The starting design is an antibody Fv modelled against the ribosomal silencing factor RsfS from Actinomycetota. Its heavy chain lays CDR-H3 across a largely hydrophobic face of strands and helices, with the light chain alongside.

Target sequence: MKSQWIELALQAINDKLGEETSVVDVGDVIGITDHFVITCGRNTRQVRAIVEEIEDAIKKGTGPSPRRIEGLTDFKWVLMDYGDFVVHVFDLKEHEHYQLDKLWSDAPTEKIV

Starting design: VH: QVQLVQSGAEVKKPGASVKVSCKASGYGASKAPIHWVRQAPGQGLEWMGYINPARGTTKYNEKFKGKATMTSDTSASTAYMELSSLRSDDTAVYYCARVGLRPLLTLAYWGQGTTVTVSS VL: DIVMTQSPSTLSASVGDRVTITCKASQSVYPWLAWYQQKPGKAPKLLISDATRLQSGVPSRFSGSGSGTEFTLTISSLQPDDFATYFCQQRTNGRYTFGQGTKLEIK

Folding the sequences together gives this model.
Amino acid sequence: MKSQWIELALQAINDKLGEETSVVDVGDVIGITDHFVITCGRNTRQVRAIVEEIEDAIKKGTGPSPRRIEGLTDFKWVLMDYGDFVVHVFDLKEHEHYQLDKLWSDAPTEKIV
Amino acid sequence: QVQLVQSGAEVKKPGASVKVSCKASGYGASKAPIHWVRQAPGQGLEWMGYINPARGTTKYNEKFKGKATMTSDTSASTAYMELSSLRSDDTAVYYCARVGLRPLLTLAYWGQGTTVTVSS
Amino acid sequence: DIVMTQSPSTLSASVGDRVTITCKASQSVYPWLAWYQQKPGKAPKLLISDATRLQSGVPSRFSGSGSGTEFTLTISSLQPDDFATYFCQQRTNGRYTFGQGTKLEIK
């Protein structure tokens, strides 16, 4: 069962024009969280805008604060840990490096259009 | 701080069994899959599989099916790996390891290893 | 299964030397390739993930490079603490495979 806060995160991503967005069921392979929400900004400035909008949208929806956020020094790969799900926001260069399709080929993935 | 602490060295005779423990602490300790990796004397590292304590699922490297059995006690944040019908070529150091949230799916945290010696 | 082949198997070098260790995969695993250091009696330590990402606390003299099927670990100026065995490791398709290791010895 997906966390209800994932829908707010996805709306925030859409509002800030995040690209290559997916929701991956990582419960088997990661375990410490159930879902990754993965998205990409064109540059570090858009990454920051997406991150801020996600946090604001979930807070306005009376959801939790992240337990921790990593990657705020350069905004190349930001991780927002909400417990039941984790948001990963990549800039374009970092996203191209990781070739995530090769990694998640054996995990249930929902691509968001 | 993520830590993995394993049980002590074991000396066993052929035909016996051994159960190695791996107690996890720190972020995600009760939920993260615990992987097991074998290193025979003077040899390389060999992935054996993992147990996911939160979902009760296991994934085994086919080579170790029937030899290794992975279990967990989530309330104690402890994973176990049992080797059955021990032979001298089961002599090895057995590591537990786990992934974090990043780097992605990379075994970043390791236990200290448990030496299992099988000799007559 | 993906086979990971390291070369050389043993490398003798002196403090201050620049050394390189190569890892070849039987098929493309880029960028999902990691490098580990292991000292006698100790667990492996992750040095580099994702082919090139240096782990926190790892000295900057270590670097990783590569693409497709061929990857290199470089130590730019060898220190006494660097004499150890090094392993590459891939994870694609849900399975971890290690190279056979390269022992770096003092000359």

With each chain numbered sequentially, heavy Leu101, Arg102, Leu104 and Leu105 cover a target patch that includes Ile30, Ile32, Phe36, Trp77 and Leu103. CDR-H1 and CDR-H2 meet the target between Asp25 and Ile32, while the light chain mainly follows target His97 to Asp106. All structures and effects described here come from computation, and none was measured experimentally.

Q: What does heavy Asn52Lys do in CDR-H2?

A: Predicted affinity is lower, so the starting design stays. Asparagine hydrogen-bonds to the backbone of target Gly27 and Asp28, whereas lysine keeps only the Asp28 bond. Nearby heavy Arg55 also loses packing and its salt bridge to target Asp25, suggesting that a second long cation unsettles this loop.

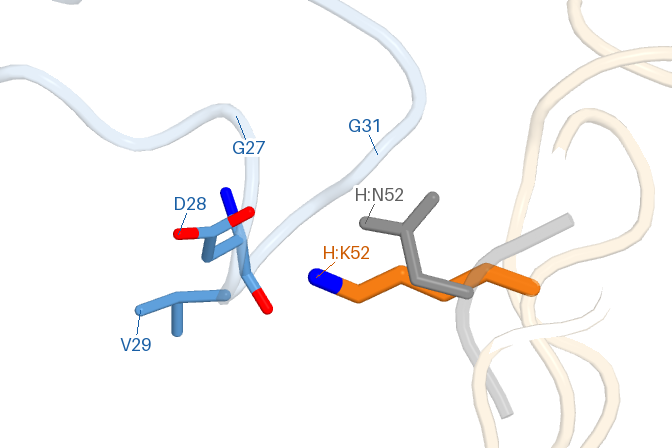
Heavy Asn52Lys beside target Gly27 and Asp28, with the old side chain gray, the new one orange and target residues blue. Here and below, any dashes link polar atoms that lie close in one sampled model; the description keeps to bonds found in a majority of the models.

Q: How does light Tyr30Ser, in CDR-L1, compare?

A: It is computed to be favorable and becomes the best design so far. Tyrosine's contacts with target His97 and Lys102 disappear, and serine only grazes the target, while heavy Pro33 gains packing against target Val29. These contacts do not readily explain the improvement.

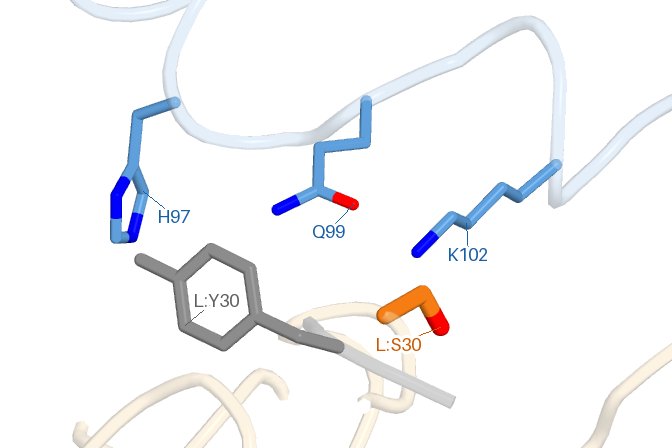
Light Tyr30Ser with target His97, Gln99 and Lys102.

Q: What follows from light Asn93Tyr in CDR-L3?

A: Predicted affinity is about the same, and the substitution is not kept. A hydrogen bond to target Ser105 gives way to glancing contact with Lys102 and Ser105, so that bond seems to contribute little.

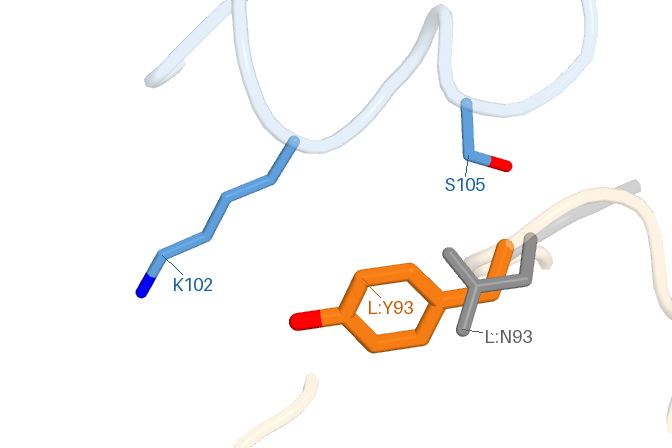
Light Asn93Tyr with target Lys102 and Ser105.

Q: How does heavy Lys59Asn fare in CDR-H2?

A: This mutant is computed to be neutral and is set aside. Lysine only brushes target Asp106, and asparagine makes no lasting contact. Heavy Arg55 loses salt bridges to target Asp28 and Asp34, perhaps offset by new contacts from heavy Tyr50 and Asn52 to Asp28.

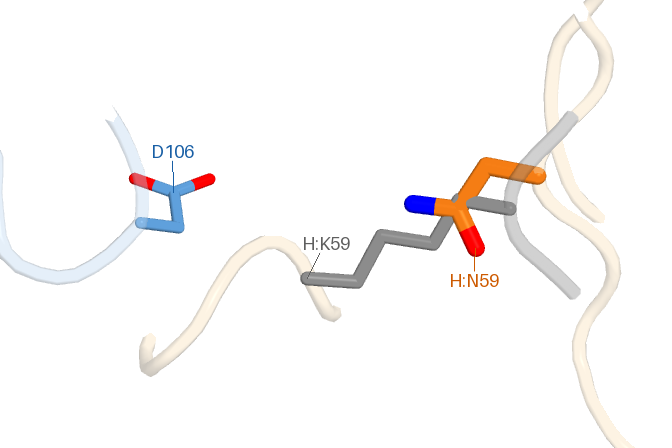
Heavy Lys59Asn with target Asp106.

Q: What is the effect of light Pro31Asn in CDR-L1?

A: It is computed to be unfavorable, so proline stays. Proline rests against target His97, Tyr98 and Gln99, while asparagine engages only His97. Its new hydrogen bonds apparently cannot replace the broader fit, and light Arg91 also loses its bonds to target Leu103 and Asp106.

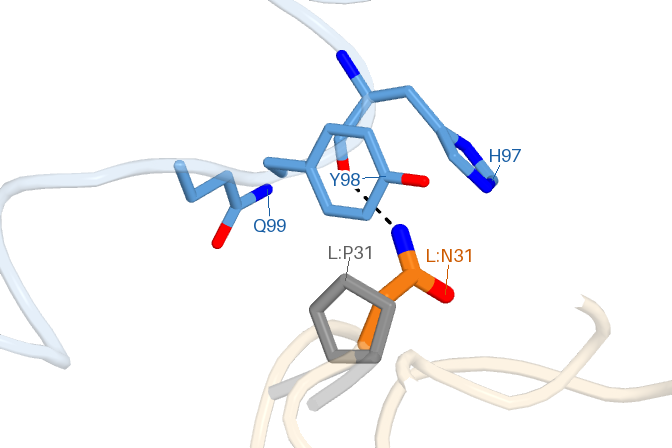
Light Pro31Asn with target His97, Tyr98 and Gln99.

Q: In CDR-H3, what comes of heavy Leu101Trp?

A: The mutant has lower predicted affinity and is dropped. Leucine nestles among target Ile32, Phe36 and Val86. Tryptophan adds Ile30 and Thr33 but leaves Phe36, and light-chain contacts with target Gln99 and Asp106 are lost. The large ring may shift how the whole binder sits.

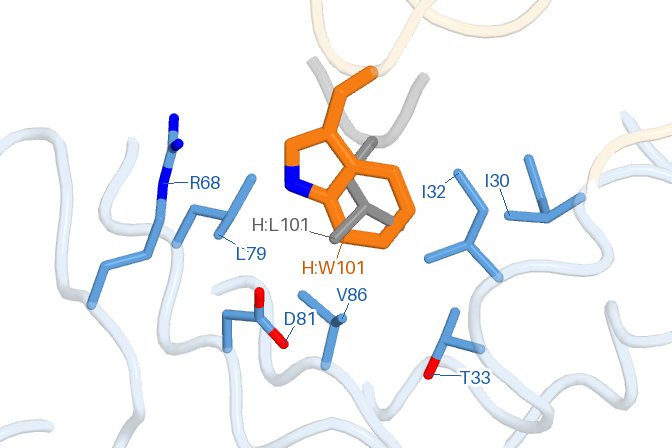
Heavy Leu101Trp with target Ile30, Ile32, Thr33 and Val86.

Q: What about heavy Arg102Gly, one position along?

A: Predicted affinity falls, and arginine is retained. It forms a salt bridge with target Glu70, hydrogen-bonds to the Trp77 backbone and lies against Trp77 and Leu79. Glycine does none of this. Heavy Pro103 picks up some packing, but this seems a poor replacement for a charged tip on a long, nonpolar stem.

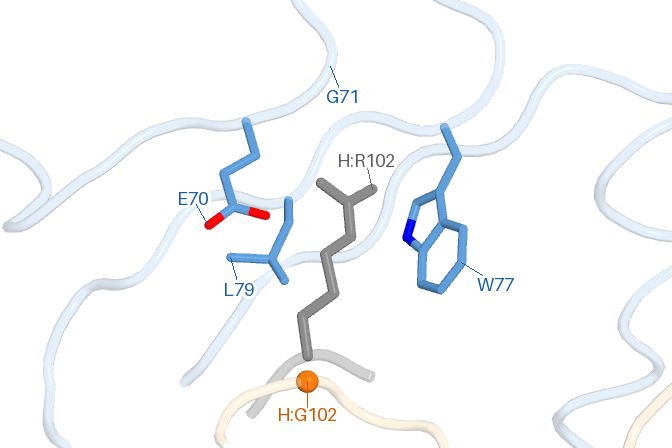
Heavy Arg102Gly with target Glu70, Trp77 and Leu79.

Q: What does heavy Pro33Val do in CDR-H1?

A: Predicted affinity is higher, making this the best design so far. Valine preserves the packing against target Val29 and Ile30 and adds a backbone-to-backbone hydrogen bond with Ile30. Unlike proline, it has a backbone NH to donate, which plausibly explains the gain. Heavy Val99 also comes to rest on target Ile30.

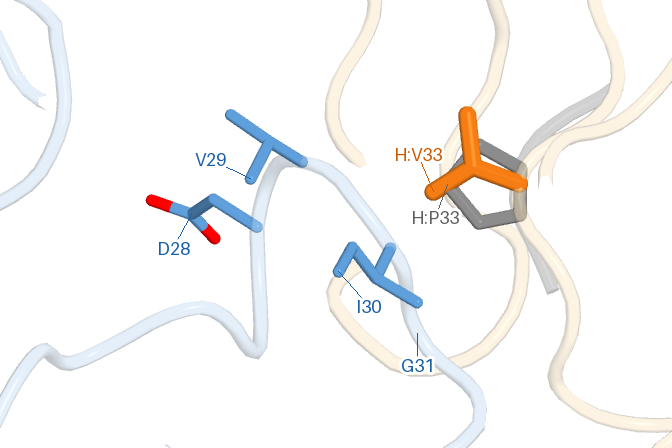
Heavy Pro33Val with target Val29 and Ile30.

Q: How does the neighboring substitution, heavy Ala32Leu, fare?

A: It is computed to be strongly unfavorable and is discarded. Alanine skims target Ile30 and Ile32, yet the larger leucine finds no stable contact. The light chain loses contacts with target Trp77, His97 and Gln99, suggesting that the added bulk displaces the binder.

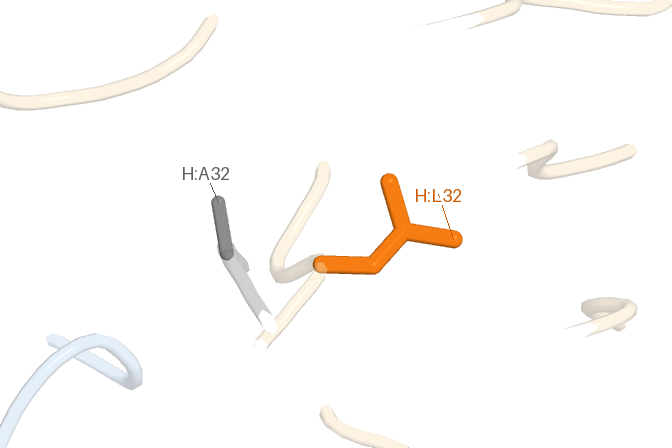
Heavy Ala32Leu, with the old binder laid onto the new pose and no target residue near enough to draw.

Q: What happens with heavy Ala32Val at the same site?

A: Predicted affinity is lower than with alanine, which stays. Valine hardly reaches target Ile32, and hydrogen bonds from heavy Val33 to target Ile30 and from heavy Tyr27 to target Asp81 are lost. Together, the two mutants imply that this position needs a small side chain.

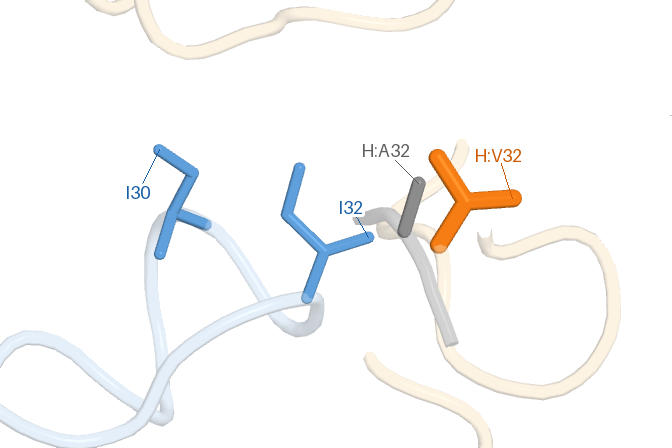
Heavy Ala32Val with target Ile30 and Ile32.

Q: What results from heavy Leu105Met in CDR-H3?

A: The substitution is computed to be unfavorable and is left out. Leucine touches target Ile30, Leu103 and Trp104, but methionine holds only Trp104, and other CDR-H3 contacts slip. Both are hydrophobic, so leucine's branched shape is probably what suits this site.

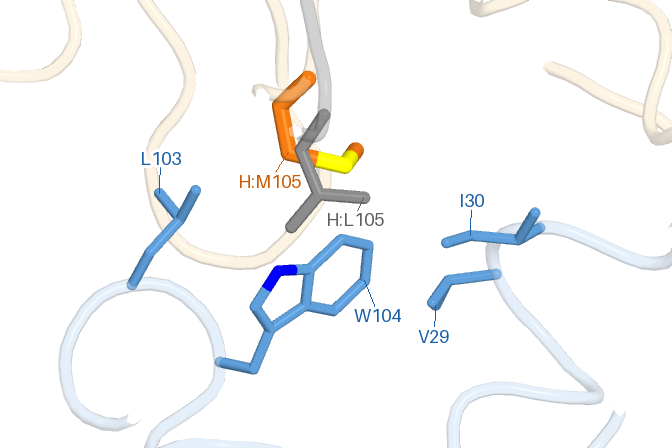
Heavy Leu105Met with target Ile30, Leu103 and Trp104.

Q: How does light Asp50Thr, in CDR-L2, compare?

A: Predicted affinity is essentially unchanged, and aspartate remains. Threonine keeps the packing against target Tyr98 but loses hydrogen bonds to His97 and Tyr98. Those bonds may be dispensable, or new heavy-chain contacts with target Arg67 and Asp84 may compensate.

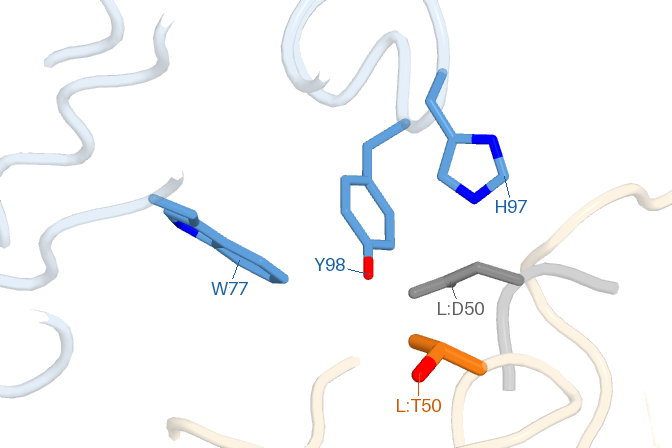
Light Asp50Thr with target His97 and Tyr98.

Q: Back in CDR-H2, what does heavy Asn52Pro do?

A: It lowers predicted affinity and is not adopted. Proline leans on target Asp28 but cannot donate asparagine's hydrogen bonds to the Gly27 and Asp28 backbone. The decline comes despite new salt bridges from heavy Lys31. As with lysine here, losing the short amide is a likely cause.

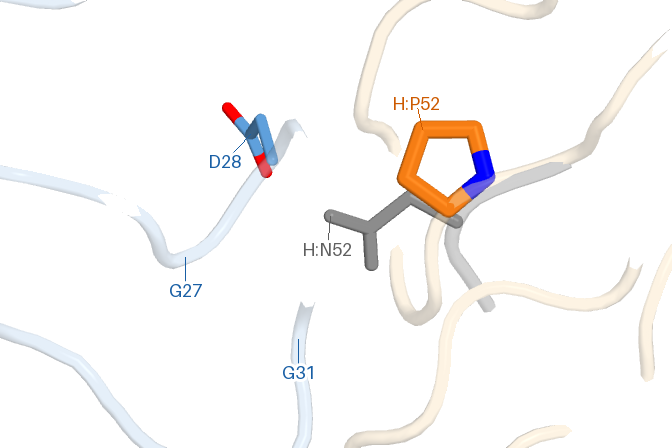
Heavy Asn52Pro with target Gly27 and Asp28.

Q: What is the effect of light Arg53Lys in CDR-L2?

A: The change is computed to be neutral, so arginine stays. Lysine retains the hydrogen bond to target Tyr98 while giving up Trp77 packing and the Glu94 salt bridge. New heavy-chain packing against target Asp28 and Leu100 may balance these losses.

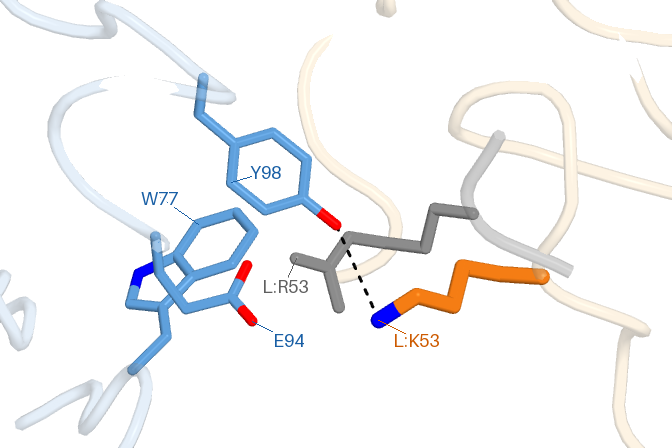
Light Arg53Lys with target Trp77, Glu94 and Tyr98.

Q: How does heavy Leu101Asn fare in CDR-H3?

A: Predicted affinity drops, and leucine is kept. Packing against target Ile32, Phe36, Asp81 and Val86 is exchanged for a hydrogen bond to Thr33. Taken with the tryptophan mutant, this suggests a site that needs both nonpolar character and moderate size.

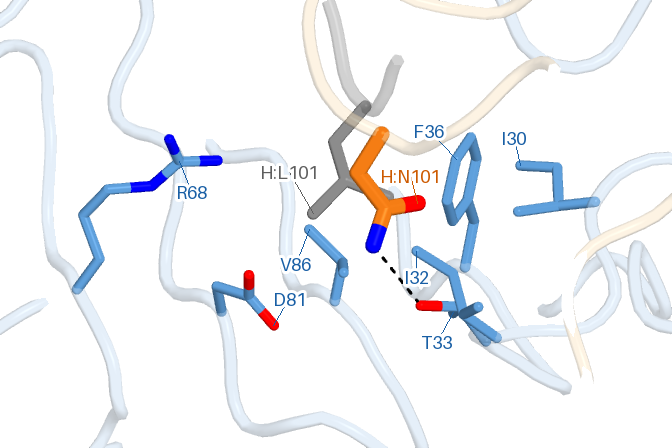
Heavy Leu101Asn with target Ile32, Thr33, Phe36 and Val86.

Q: What follows from heavy Lys31Arg in CDR-H1?

A: This is computed to be favorable and is carried forward. Lysine makes only faint contact, whereas arginine hydrogen-bonds to the target Gly31 backbone, lies against Ile32 and forms salt bridges with Asp34 and Asp84. With the charge unchanged, the gain probably reflects the broad guanidinium group engaging several partners at once.

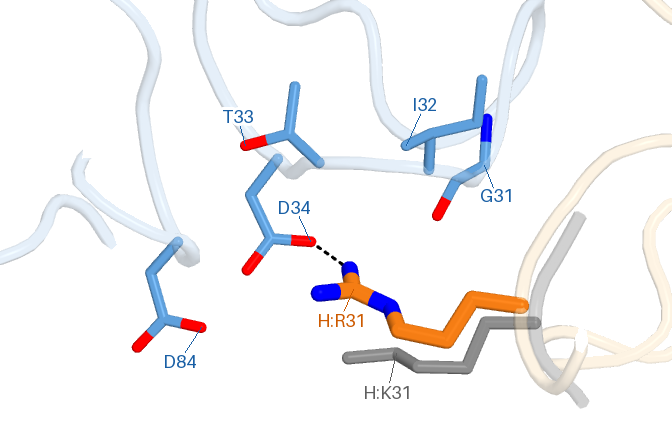
Heavy Lys31Arg with target Gly31, Ile32, Asp34 and Asp84.

Q: What does light Thr92Leu do in CDR-L3?

A: Predicted affinity is far lower, and threonine stays. Threonine has no lasting target contact, while leucine reaches target Lys102. However, light Arg91 loses its salt bridge to target Asp106, and light Trp32 its hydrogen bond to the target Tyr98 backbone. Leucine may gain its contact by disturbing its neighbors.

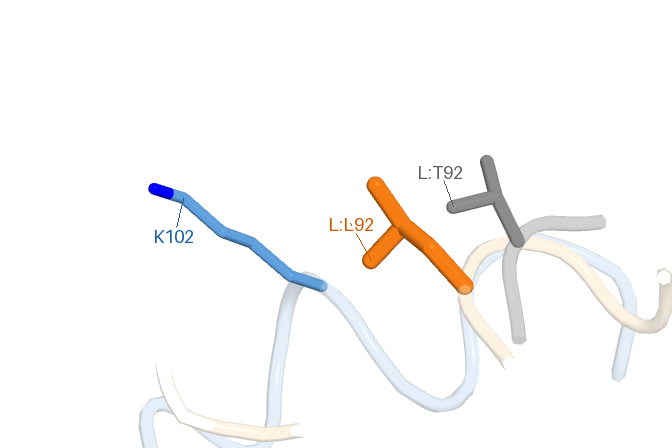
Light Thr92Leu with target Lys102.

The best design overall combines light Tyr30Ser, heavy Pro33Val and heavy Lys31Arg. Its predicted affinity is far higher than that of the starting design, and its interface is modelled with confidence.

Final design: VH: QVQLVQSGAEVKKPGASVKVSCKASGYGASRAVIHWVRQAPGQGLEWMGYINPARGTTKYNEKFKGKATMTSDTSASTAYMELSSLRSDDTAVYYCARVGLRPLLTLAYWGQGTTVTVSS VL: DIVMTQSPSTLSASVGDRVTITCKASQSVSPWLAWYQQKPGKAPKLLISDATRLQSGVPSRFSGSGSGTEFTLTISSLQPDDFATYFCQQRTNGRYTFGQGTKLEIK

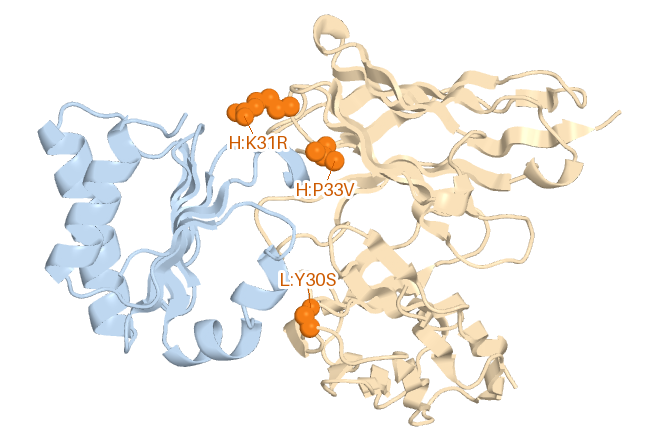
The whole final complex, with the target pale blue, the binder pale orange and the side chains that differ from the start as orange spheres.

Against RsfS, the predictions favor a hydrophobic center bordered by well-placed polar groups. Leucines at heavy 101 and 105 fit the nonpolar face, and heavy Arg102 both covers target Trp77 and pairs with Glu70. Along target Gly27 to Asp34, they favor arginine at heavy 31 for the acidic residues, valine at heavy 33 for packing and backbone pairing, and asparagine at heavy 52 for hydrogen bonds to the backbone. In the light chain, they prefer serine to tyrosine at 30 and proline to asparagine at 31.

Heavy 59 and light 50, 53 and 93 tolerate the substitutions tried, without predicted benefit. The predictions argue against added bulk at heavy 32 or light 92, even though these hardly contact the target. They also disfavor a polar or oversized residue at heavy 101, methionine at heavy 105, and removal of the side chain at heavy 102.